# Side-chain swaps in an antibody designed against a Paraburkholderia zinc finger

The target is a zinc finger CHC2-type domain-containing protein from Paraburkholderia.

Target sequence: MPSDIIAVVSQFVSLQQGLRAYWGRCPFHDERGMTHFSVNPATQRFYCFGCGRGGGVDDFLRYIEERGKQR

Starting antibody Fv, numbered sequentially along each chain: VH: QVQLVQSGAEVKKPGSSVKVSCKASGGTSRSIDASWVRQAPGQGLEWMGGIISSIGKVNYAQKFQGRVTITADESTSTAYMELSSLRSEDTAVYYCARYRPGVVALAFWGQGTLVTVSS VL: DIVMTQSPDSLAVSLGERATINCKSSQSIYLEELDENLLAWYQQKPGQPPKLLIYWADVRESGVPDRFSGSGSGTDFTLTISSLQAEDVAVYYCQQFTHKTRTFGQGTKVEIK

Co-folded model of the target and the binder:
């Protein structure tokens, strides 16, 4: 069964529950202070309003791996 | 409670430039996520552009591309908008506005800056 | 840039009656990732900055009276004032946030008939 996106993302991002989605700081870039990153448990997808990255759990993990290589 | 305070009214000659500032207080965010919106007398709101300072991303409305420059100084929590080659139709109130976290919309607005372009 | 078109340009409504304002986008503003339409509605009274009323097409901002509601999806959106009051005389604007150029509609002036 696919991993729950909230469970996976919460290992990397401090999420706060909003009205219809969870919110946090984007882990894919140096985002200071503002919560541009959202995860929707119903769609099992995320989106960052800052950098425009979005997708499912597999995309999330891929972007995390890419960030680690660019350090 | 975020408060946005803009620089004061300006009177400019055609062909010159204007730079309007917008300082935020009361927030905890270092990133400046601001939009600039203008409104000519008796006219509607016109989005000029916006910035996300933490990632250096700036987007401009096509109408203003090439004449507007939006910048930010995170150390002073201040956003700037510079409009060049001013014409009389650039006479307007210029607003800065910012997101409220978790809401994808402009929840915080400055008081507006009147820029008058007259010969 | 996405064009946001409001209708009508102006609207006269009797006190206590319903006011309906439409906003149409030139492209879909549905964001699949979040299952949301990123449309906001603003109220602007003379001499004041705009005030946020509705975000995500249908979510009322805190402190906004229940008579204001938003609806719609894709390209067609509506702001409804169920029982117009004197303080609702204003110009109303829609704005989309799905595309990176965050365009406004041209505005709809609401007056008492």
């Amino acid at each position: 069964m696919p991993s729950d996106i909230i469970a996976v993302v919460s290992q990397f991002v401090s999420l706060q529950q909003g009205l219809r989605a969870y919110w946090g700081r984007c882990p894919f870039h140096d985002e200071r202070g503002m919560t541009h990153f959202s995860v929707n448990p119903a769609t099992q997808r995320f989106y960052c309003f800052g950098c425009g990255r979005g997708g499912g759990v597999d995309d999330f993990l891929r972007y995390i791996e890419e960030r680690g290589k660019q350090r | 409670q975020v408060q946005l305070v803009q620089s004061g009214a300006e009177v400019k000659k055609p062909g010159s430039s204007v730079k309007v500032s917008c300082k935020a207080s009361g927030g905890t965010s270092r990133s400046i996520d601001a939009s600039w919106v203008r409104q000519a007398p008796g006219q509607g709101l016109e989005w000029m552009g916006g910035i996300i300072s933490s990632i250096g991303k700036v987007n401009y409305a096509q109408k203003f591309q090439g004449r507007v420059t939006i910048t930010a100084d995170e150390s002073t929590s201040t956003a700037y908008m510079e409009l060049s080659s001013l014409r009389s139709e650039d006479t307007a109130v210029y607003y800065c506005a910012r997101y409220r976290p978790g809401v994808v919309a402009l929840a915080f607005w400055g008081q507006g800056t009147l820029v008058t372009v007259s010969s | 840039d996405i064009v946001m078109t409001q209708s009508p340009d102006s609207l006269a409504v009797s006190l206590g009656e319903r006011a309906t304002i439409n906003c149409k986008s030139s492209q879909s503003i549905y964001l699949e990732e979040l299952d949301e339409n990123l449309l906001a509605w603003y109220q602007q009274k003379p001499g004041q900055p705009p005030k946020l009323l509705i975000y995500w097409a249908d979510v009322r901002e805190s402190g906004v009276p229940d008579r204001f509601s938003g609806s719609g999806s894709g390209t067609d959106f509506t702001l409804t004032i169920s029982s117009l009051q004197a303080e609702d005389v204003a110009v109303y604007y829609c704005q989309q946030f799905t595309h990176k150029t965050r365009t406004f509609g041209q505005g709809t002036k609401v007056e008492i008939k």

All structures here are computed models, and the binding outcomes drawn from them are predictions rather than measurements.

## Light-chain leucine 34 to glutamine and valine 59 to threonine

Is this mutant predicted to bind less well than the parent sequence, the best design so far? Yes, far less well, so the parent stays.

In CDR-L1, Leu34 rests against target Ser38, Tyr47 and Phe49, and makes a backbone hydrogen bond with target Asn40. Val59, in CDR-L2, touches target Leu19. The mutant cannot be placed reliably. Both swaps make nonpolar contacts polar, and either could be responsible.

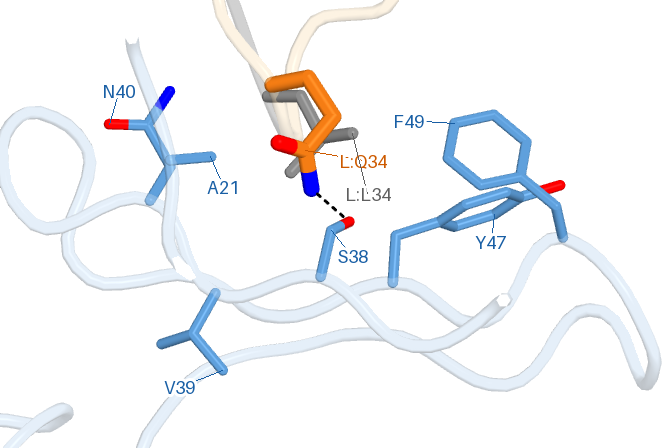
Light-chain leucine 34 (gray) to glutamine (orange), with target residues including Ser38, Tyr47 and Phe49 in blue. Each close-up shows one of several predicted models, with close polar atoms joined by dashes; some don't hold up in repeat predictions, and the text doesn't count them.

## Light-chain tryptophan 56 to glutamate

In the model, does this swap tighten or loosen the complex? It loosens it greatly.

The CDR-L2 tryptophan lies against target Arg20 and Trp23, while the mutant has no dependable pose. Glutamate might pair with arginine, but probably cannot replace the broad ring surface.

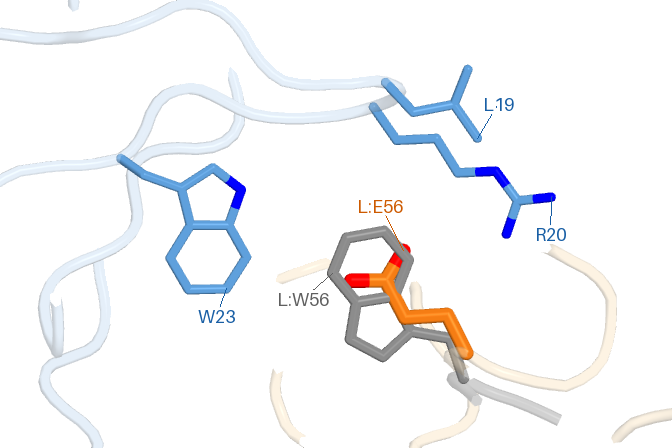
Light-chain tryptophan 56 to glutamate, with target Leu19, Arg20 and Trp23.

## Light-chain leucine 31 to valine

Would adopting this mutant improve our predicted hit? No, it is a setback.

Leu31, in CDR-L1, nestles against target Tyr47 and Phe49. Valine's contacts are uncertain, but since it is also hydrophobic, the loss suggests that shape matters here.

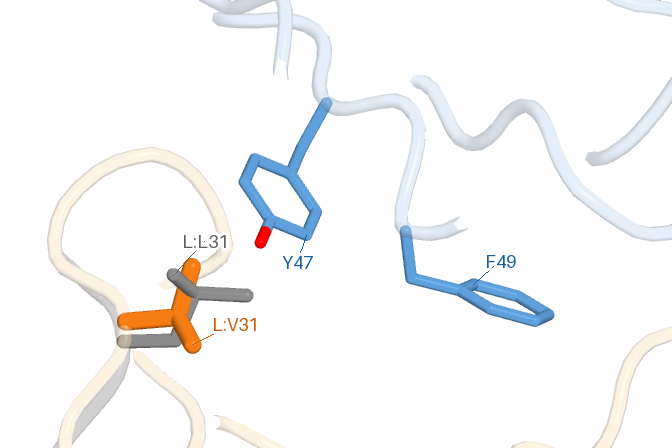
Light-chain leucine 31 to valine, with target Tyr47 and Phe49.

## Light-chain leucine 34 to phenylalanine and arginine 102 to lysine

Should we expect weaker binding than the parent's? Yes, weaker.

Phenylalanine may fit poorly where leucine meets target Tyr47 and Phe49. Arg102, in CDR-L3, only grazes target Phe49, but with both changed and no trustworthy pose, neither swap can be singled out.

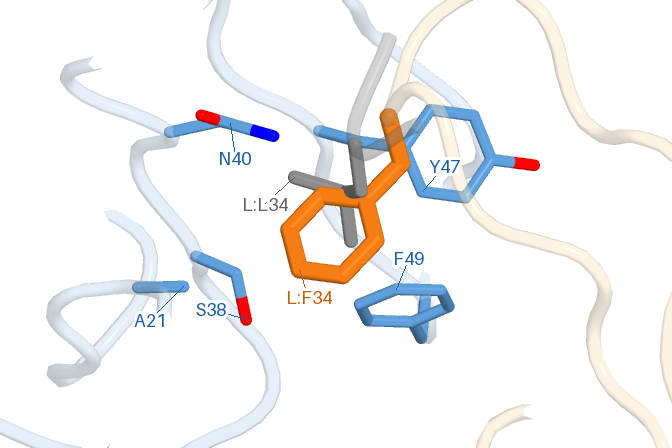
Light-chain leucine 34 to phenylalanine, with target Ser38, Asn40, Tyr47 and Phe49.

## Heavy-chain serine 29 to threonine and serine 31 to valine

Do these swaps tighten or loosen the modelled complex? Neither; it holds about as well, and the parent stays.

In CDR-H1, Ser29 contacts target Gly33 and Met34 and hydrogen-bonds to the Met34 backbone; threonine keeps only Gly33. Val31 settles against target Arg32 and Met34, which serine merely brushed. Loss and gain may cancel, or both may be minor.

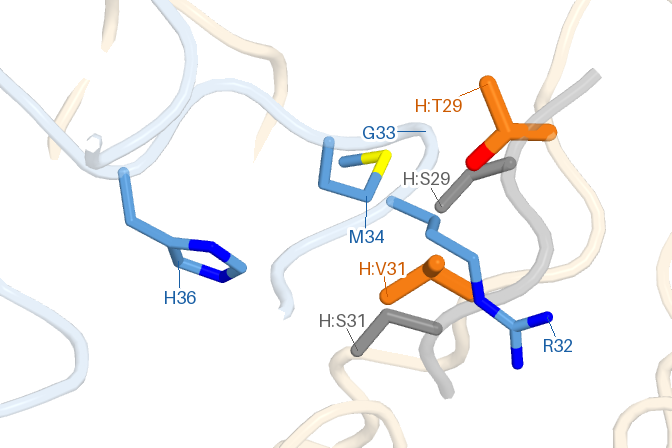
Heavy-chain serine 29 to threonine and serine 31 to valine, with target Arg32, Gly33 and Met34.

## Light-chain leucine 34 to asparagine

Would this mutant be a predicted improvement on the parent sequence? No, it is a step back.

Asparagine is close to leucine in size but polar, and the model finds no convincing placement. This lone swap suggests that target Tyr47 and Phe49 favor a well-fitted nonpolar partner.

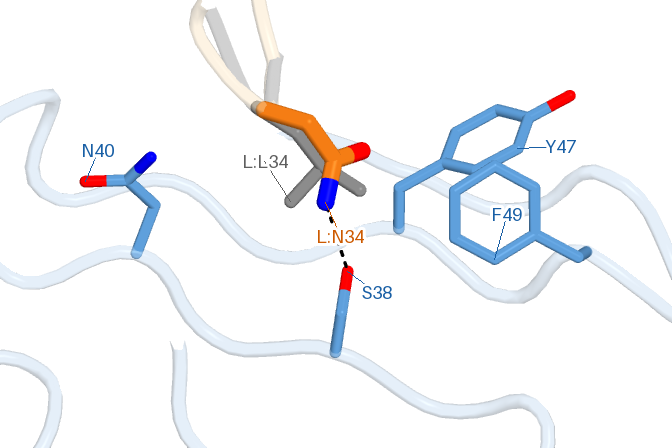
Light-chain leucine 34 to asparagine, with target Ser38, Asn40, Tyr47 and Phe49.

## Light-chain leucine 34 to proline

Is this mutant expected to bind less well than the parent? Yes, much less well.

Proline lacks leucine's reach and a backbone NH, and it constrains the loop. It could disturb both the packing and the backbone bond to target Asn40, though the pose is too uncertain to tell.

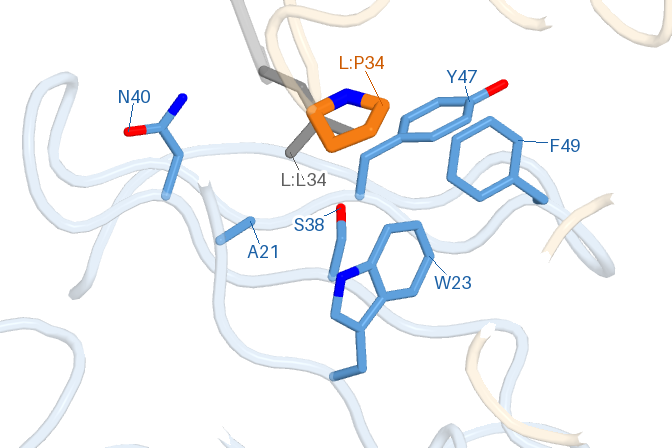
Light-chain leucine 34 to proline, with target Trp23, Asn40, Tyr47 and Phe49.

## Heavy-chain serine 29 to tyrosine

Does the computed complex tighten or loosen with this swap? Neither, to any real degree, so it is not kept.

Tyrosine still leans on target Met34 but gives up the hydrogen bond and the contact with target Gly33. Threonine also lost that bond without evident cost, so it seems dispensable.

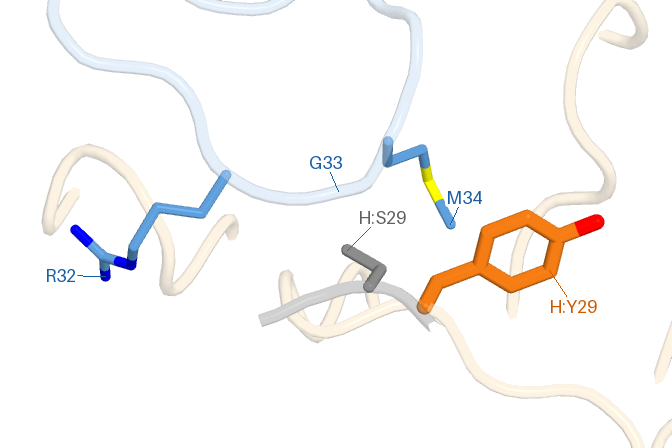
Heavy-chain serine 29 to tyrosine, with target Arg32, Gly33 and Met34.

## Light-chain leucine 31 to phenylalanine

Would taking this mutant forward improve our hit in the predictions? No, it loses ground.

Another ring beside target Tyr47 and Phe49 sounds plausible, yet no clear pose emerges. With both smaller valine and larger phenylalanine faring worse, leucine's particular fit appears to matter.

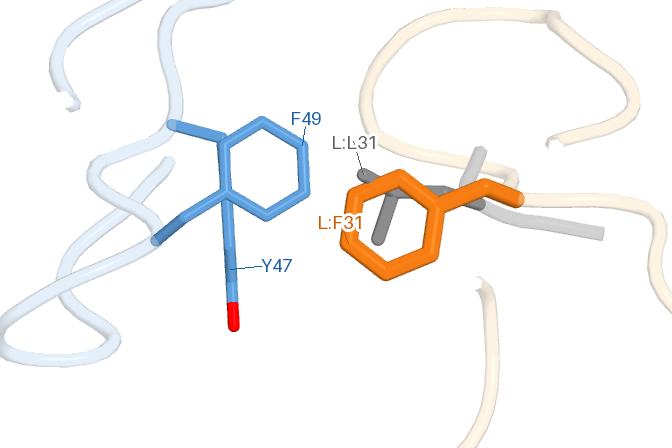
Light-chain leucine 31 to phenylalanine, with target Tyr47 and Phe49.

## Heavy-chain proline 101 to glutamate

Does the model have this mutant binding less well than the parent? No, it binds better and becomes the parent sequence.

In CDR-H3, proline simply rests on target Met34. Glutamate keeps that contact and adds a hydrogen bond to the backbone of target Thr35. Its carboxylate can accept a bond that proline's side chain cannot, which likely explains the gain.

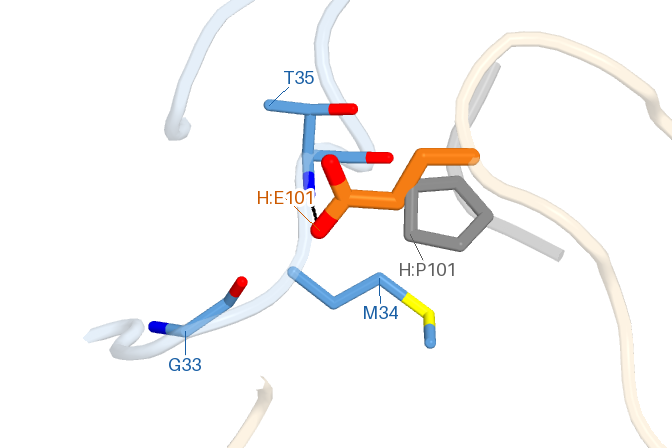
Heavy-chain proline 101 to glutamate, with target Gly33, Met34 and Thr35.

## Light-chain leucine 31 to tyrosine and leucine 34 to glutamine

In the model, does this pair tighten or loosen the complex? It loosens it sharply.

Both leucines share target Tyr47 and Phe49, and replacing them leaves no credible pose. The blame cannot be divided, though the result matches the earlier losses at each position.

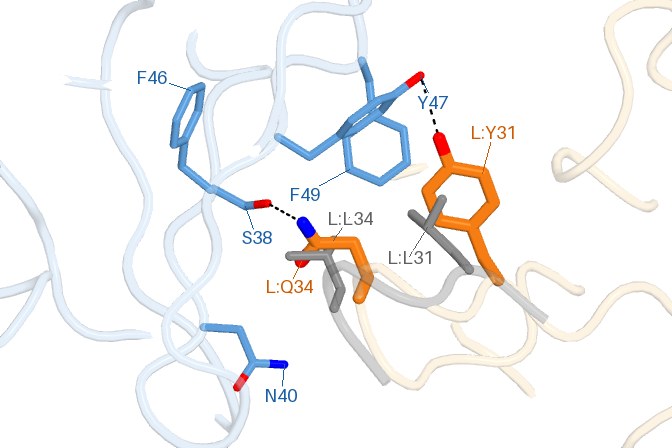
Light-chain leucine 31 to tyrosine and leucine 34 to glutamine, with target Ser38, Tyr47 and Phe49.

## Light-chain glutamate 33 to tryptophan

Would replacing the parent with this mutant improve predicted binding? No, it is a setback.

Glu33, in CDR-L1, forms a salt bridge with target Arg45, lies along Arg45 and Tyr47, and makes a backbone hydrogen bond with target Thr43. Tryptophan's placement is unresolved; the missing charge, the added bulk or both may be the cause.

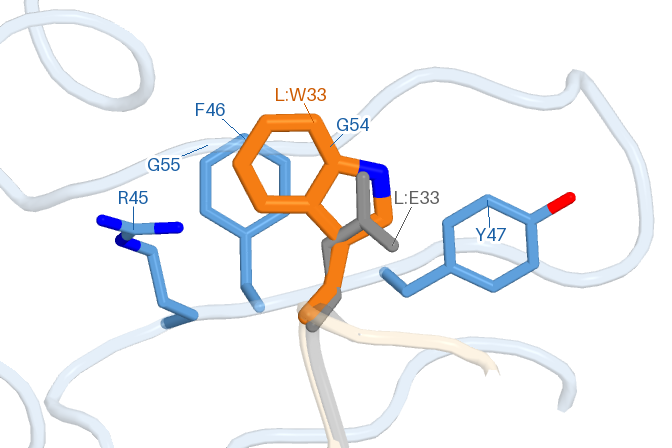
Light-chain glutamate 33 to tryptophan, with target Arg45, Phe46 and Tyr47.

## Light-chain histidine 99 to asparagine

Is this mutant predicted to bind more weakly than the parent? No, it binds better and is carried forward with heavy-chain Glu101.

The CDR-L3 histidine has no lasting target contact, while asparagine skims target Tyr47 and the stretch from Phe49 to Gly52. Elsewhere, heavy-chain Arg30 no longer sits close to the like-charged target Arg32. A small shift in pose may ease that repulsion, but the light new contacts explain little themselves.

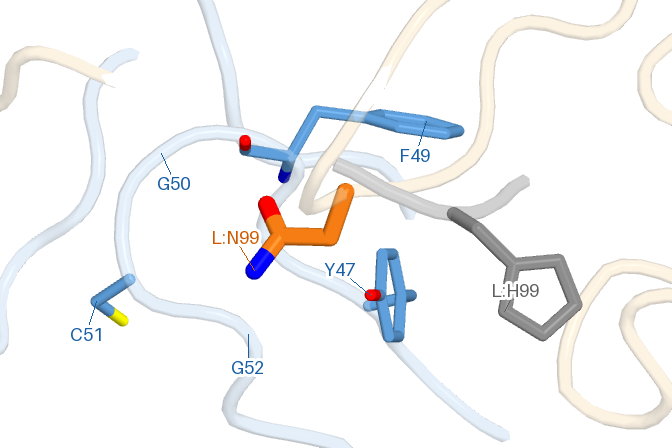
Light-chain histidine 99 to asparagine, with the old binder laid onto the new pose beside target Tyr47, Phe49 and Cys51.

## Heavy-chain serine 31 to threonine

Does this swap make the modelled complex tighter or looser? Neither; it is about the same, and the parent stays.

Serine only brushes target Arg32 and Met34. Threonine hydrogen-bonds to the Arg32 backbone and presses on Met34, but heavy-chain Ser54 loses its contact with Arg32. As with valine here, closer contact brings no evident net benefit.

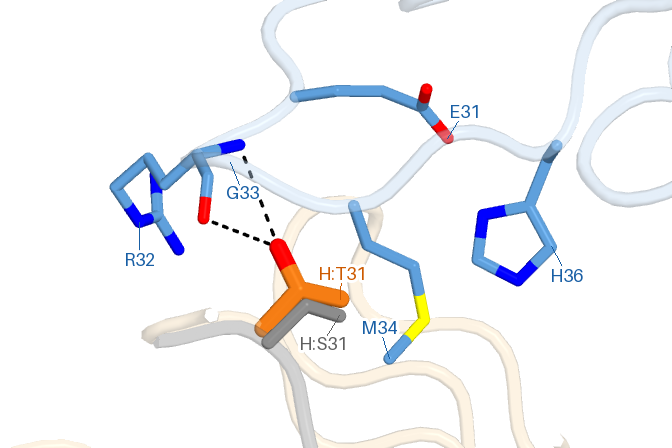
Heavy-chain serine 31 to threonine, with target Arg32, Gly33 and Met34.

## Light-chain phenylalanine 97 to tyrosine and threonine 98 to aspartate

Would moving to this mutant improve our predicted hit? Yes, it is an improvement, and both swaps are kept.

Neither CDR-L3 position touches the target consistently, before or after. Instead, new packing appears between heavy-chain Tyr99 and target His36, heavy-chain Glu101 and target Thr35, and light-chain Asn99 and target Phe49. The effect is presumably indirect, perhaps through loop positioning, and cannot be assigned to either swap.

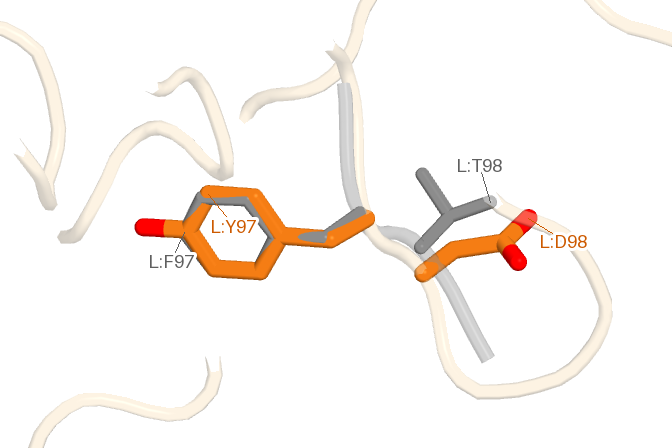
Light-chain phenylalanine 97 to tyrosine and threonine 98 to aspartate, with no target residue close enough to draw.

## The resulting antibody

The best design combines heavy-chain Glu101 with light-chain Tyr97, Asp98 and Asn99. It is predicted to bind far better than the starting antibody, and its interface is modelled with confidence.

Final sequence: VH: QVQLVQSGAEVKKPGSSVKVSCKASGGTSRSIDASWVRQAPGQGLEWMGGIISSIGKVNYAQKFQGRVTITADESTSTAYMELSSLRSEDTAVYYCARYREGVVALAFWGQGTLVTVSS VL: DIVMTQSPDSLAVSLGERATINCKSSQSIYLEELDENLLAWYQQKPGQPPKLLIYWADVRESGVPDRFSGSGSGTDFTLTISSLQAEDVAVYYCQQYDNKTRTFGQGTKVEIK

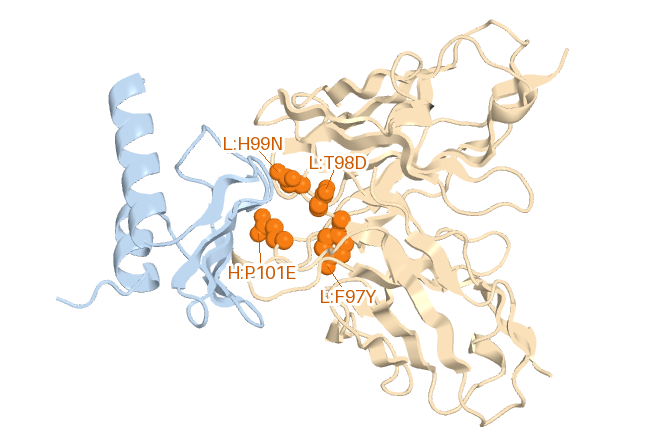
The whole final complex, with the target pale blue, the binder pale orange and side chains that differ from the start as orange spheres.

## What the target wants from a binder

The predictions favor closely fitted hydrophobic side chains around target Trp23, Tyr47 and Phe49. Light-chain Leu31, Leu34 and Trp56 appear central, with light-chain Leu38 and heavy-chain Val104 completing the patch.

Acidic residues meet the target's arginines: light-chain Glu33 pairs with Arg45, light-chain Glu36 and Asp58 with Arg20, and heavy-chain Glu74 with Arg32. Of these, only Glu33 was varied.

Along target Met34, Thr35 and His36, the models favor packing combined with hydrogen bonds, supplied by heavy-chain Glu101, Asp33 and Tyr99. They also favor asparagine at light-chain 99, near target Phe49, and the neighboring Tyr97 and Asp98 as a pair. Heavy-chain positions 29 and 31 tolerate the swaps tried without gaining from them.

The predictions argue against resizing light-chain Leu31, placing a polar residue or proline at light-chain 34, and giving up the ring of light-chain Trp56 or the compact acid of light-chain Glu33. More tentatively, they discourage positive charge close to target Arg32.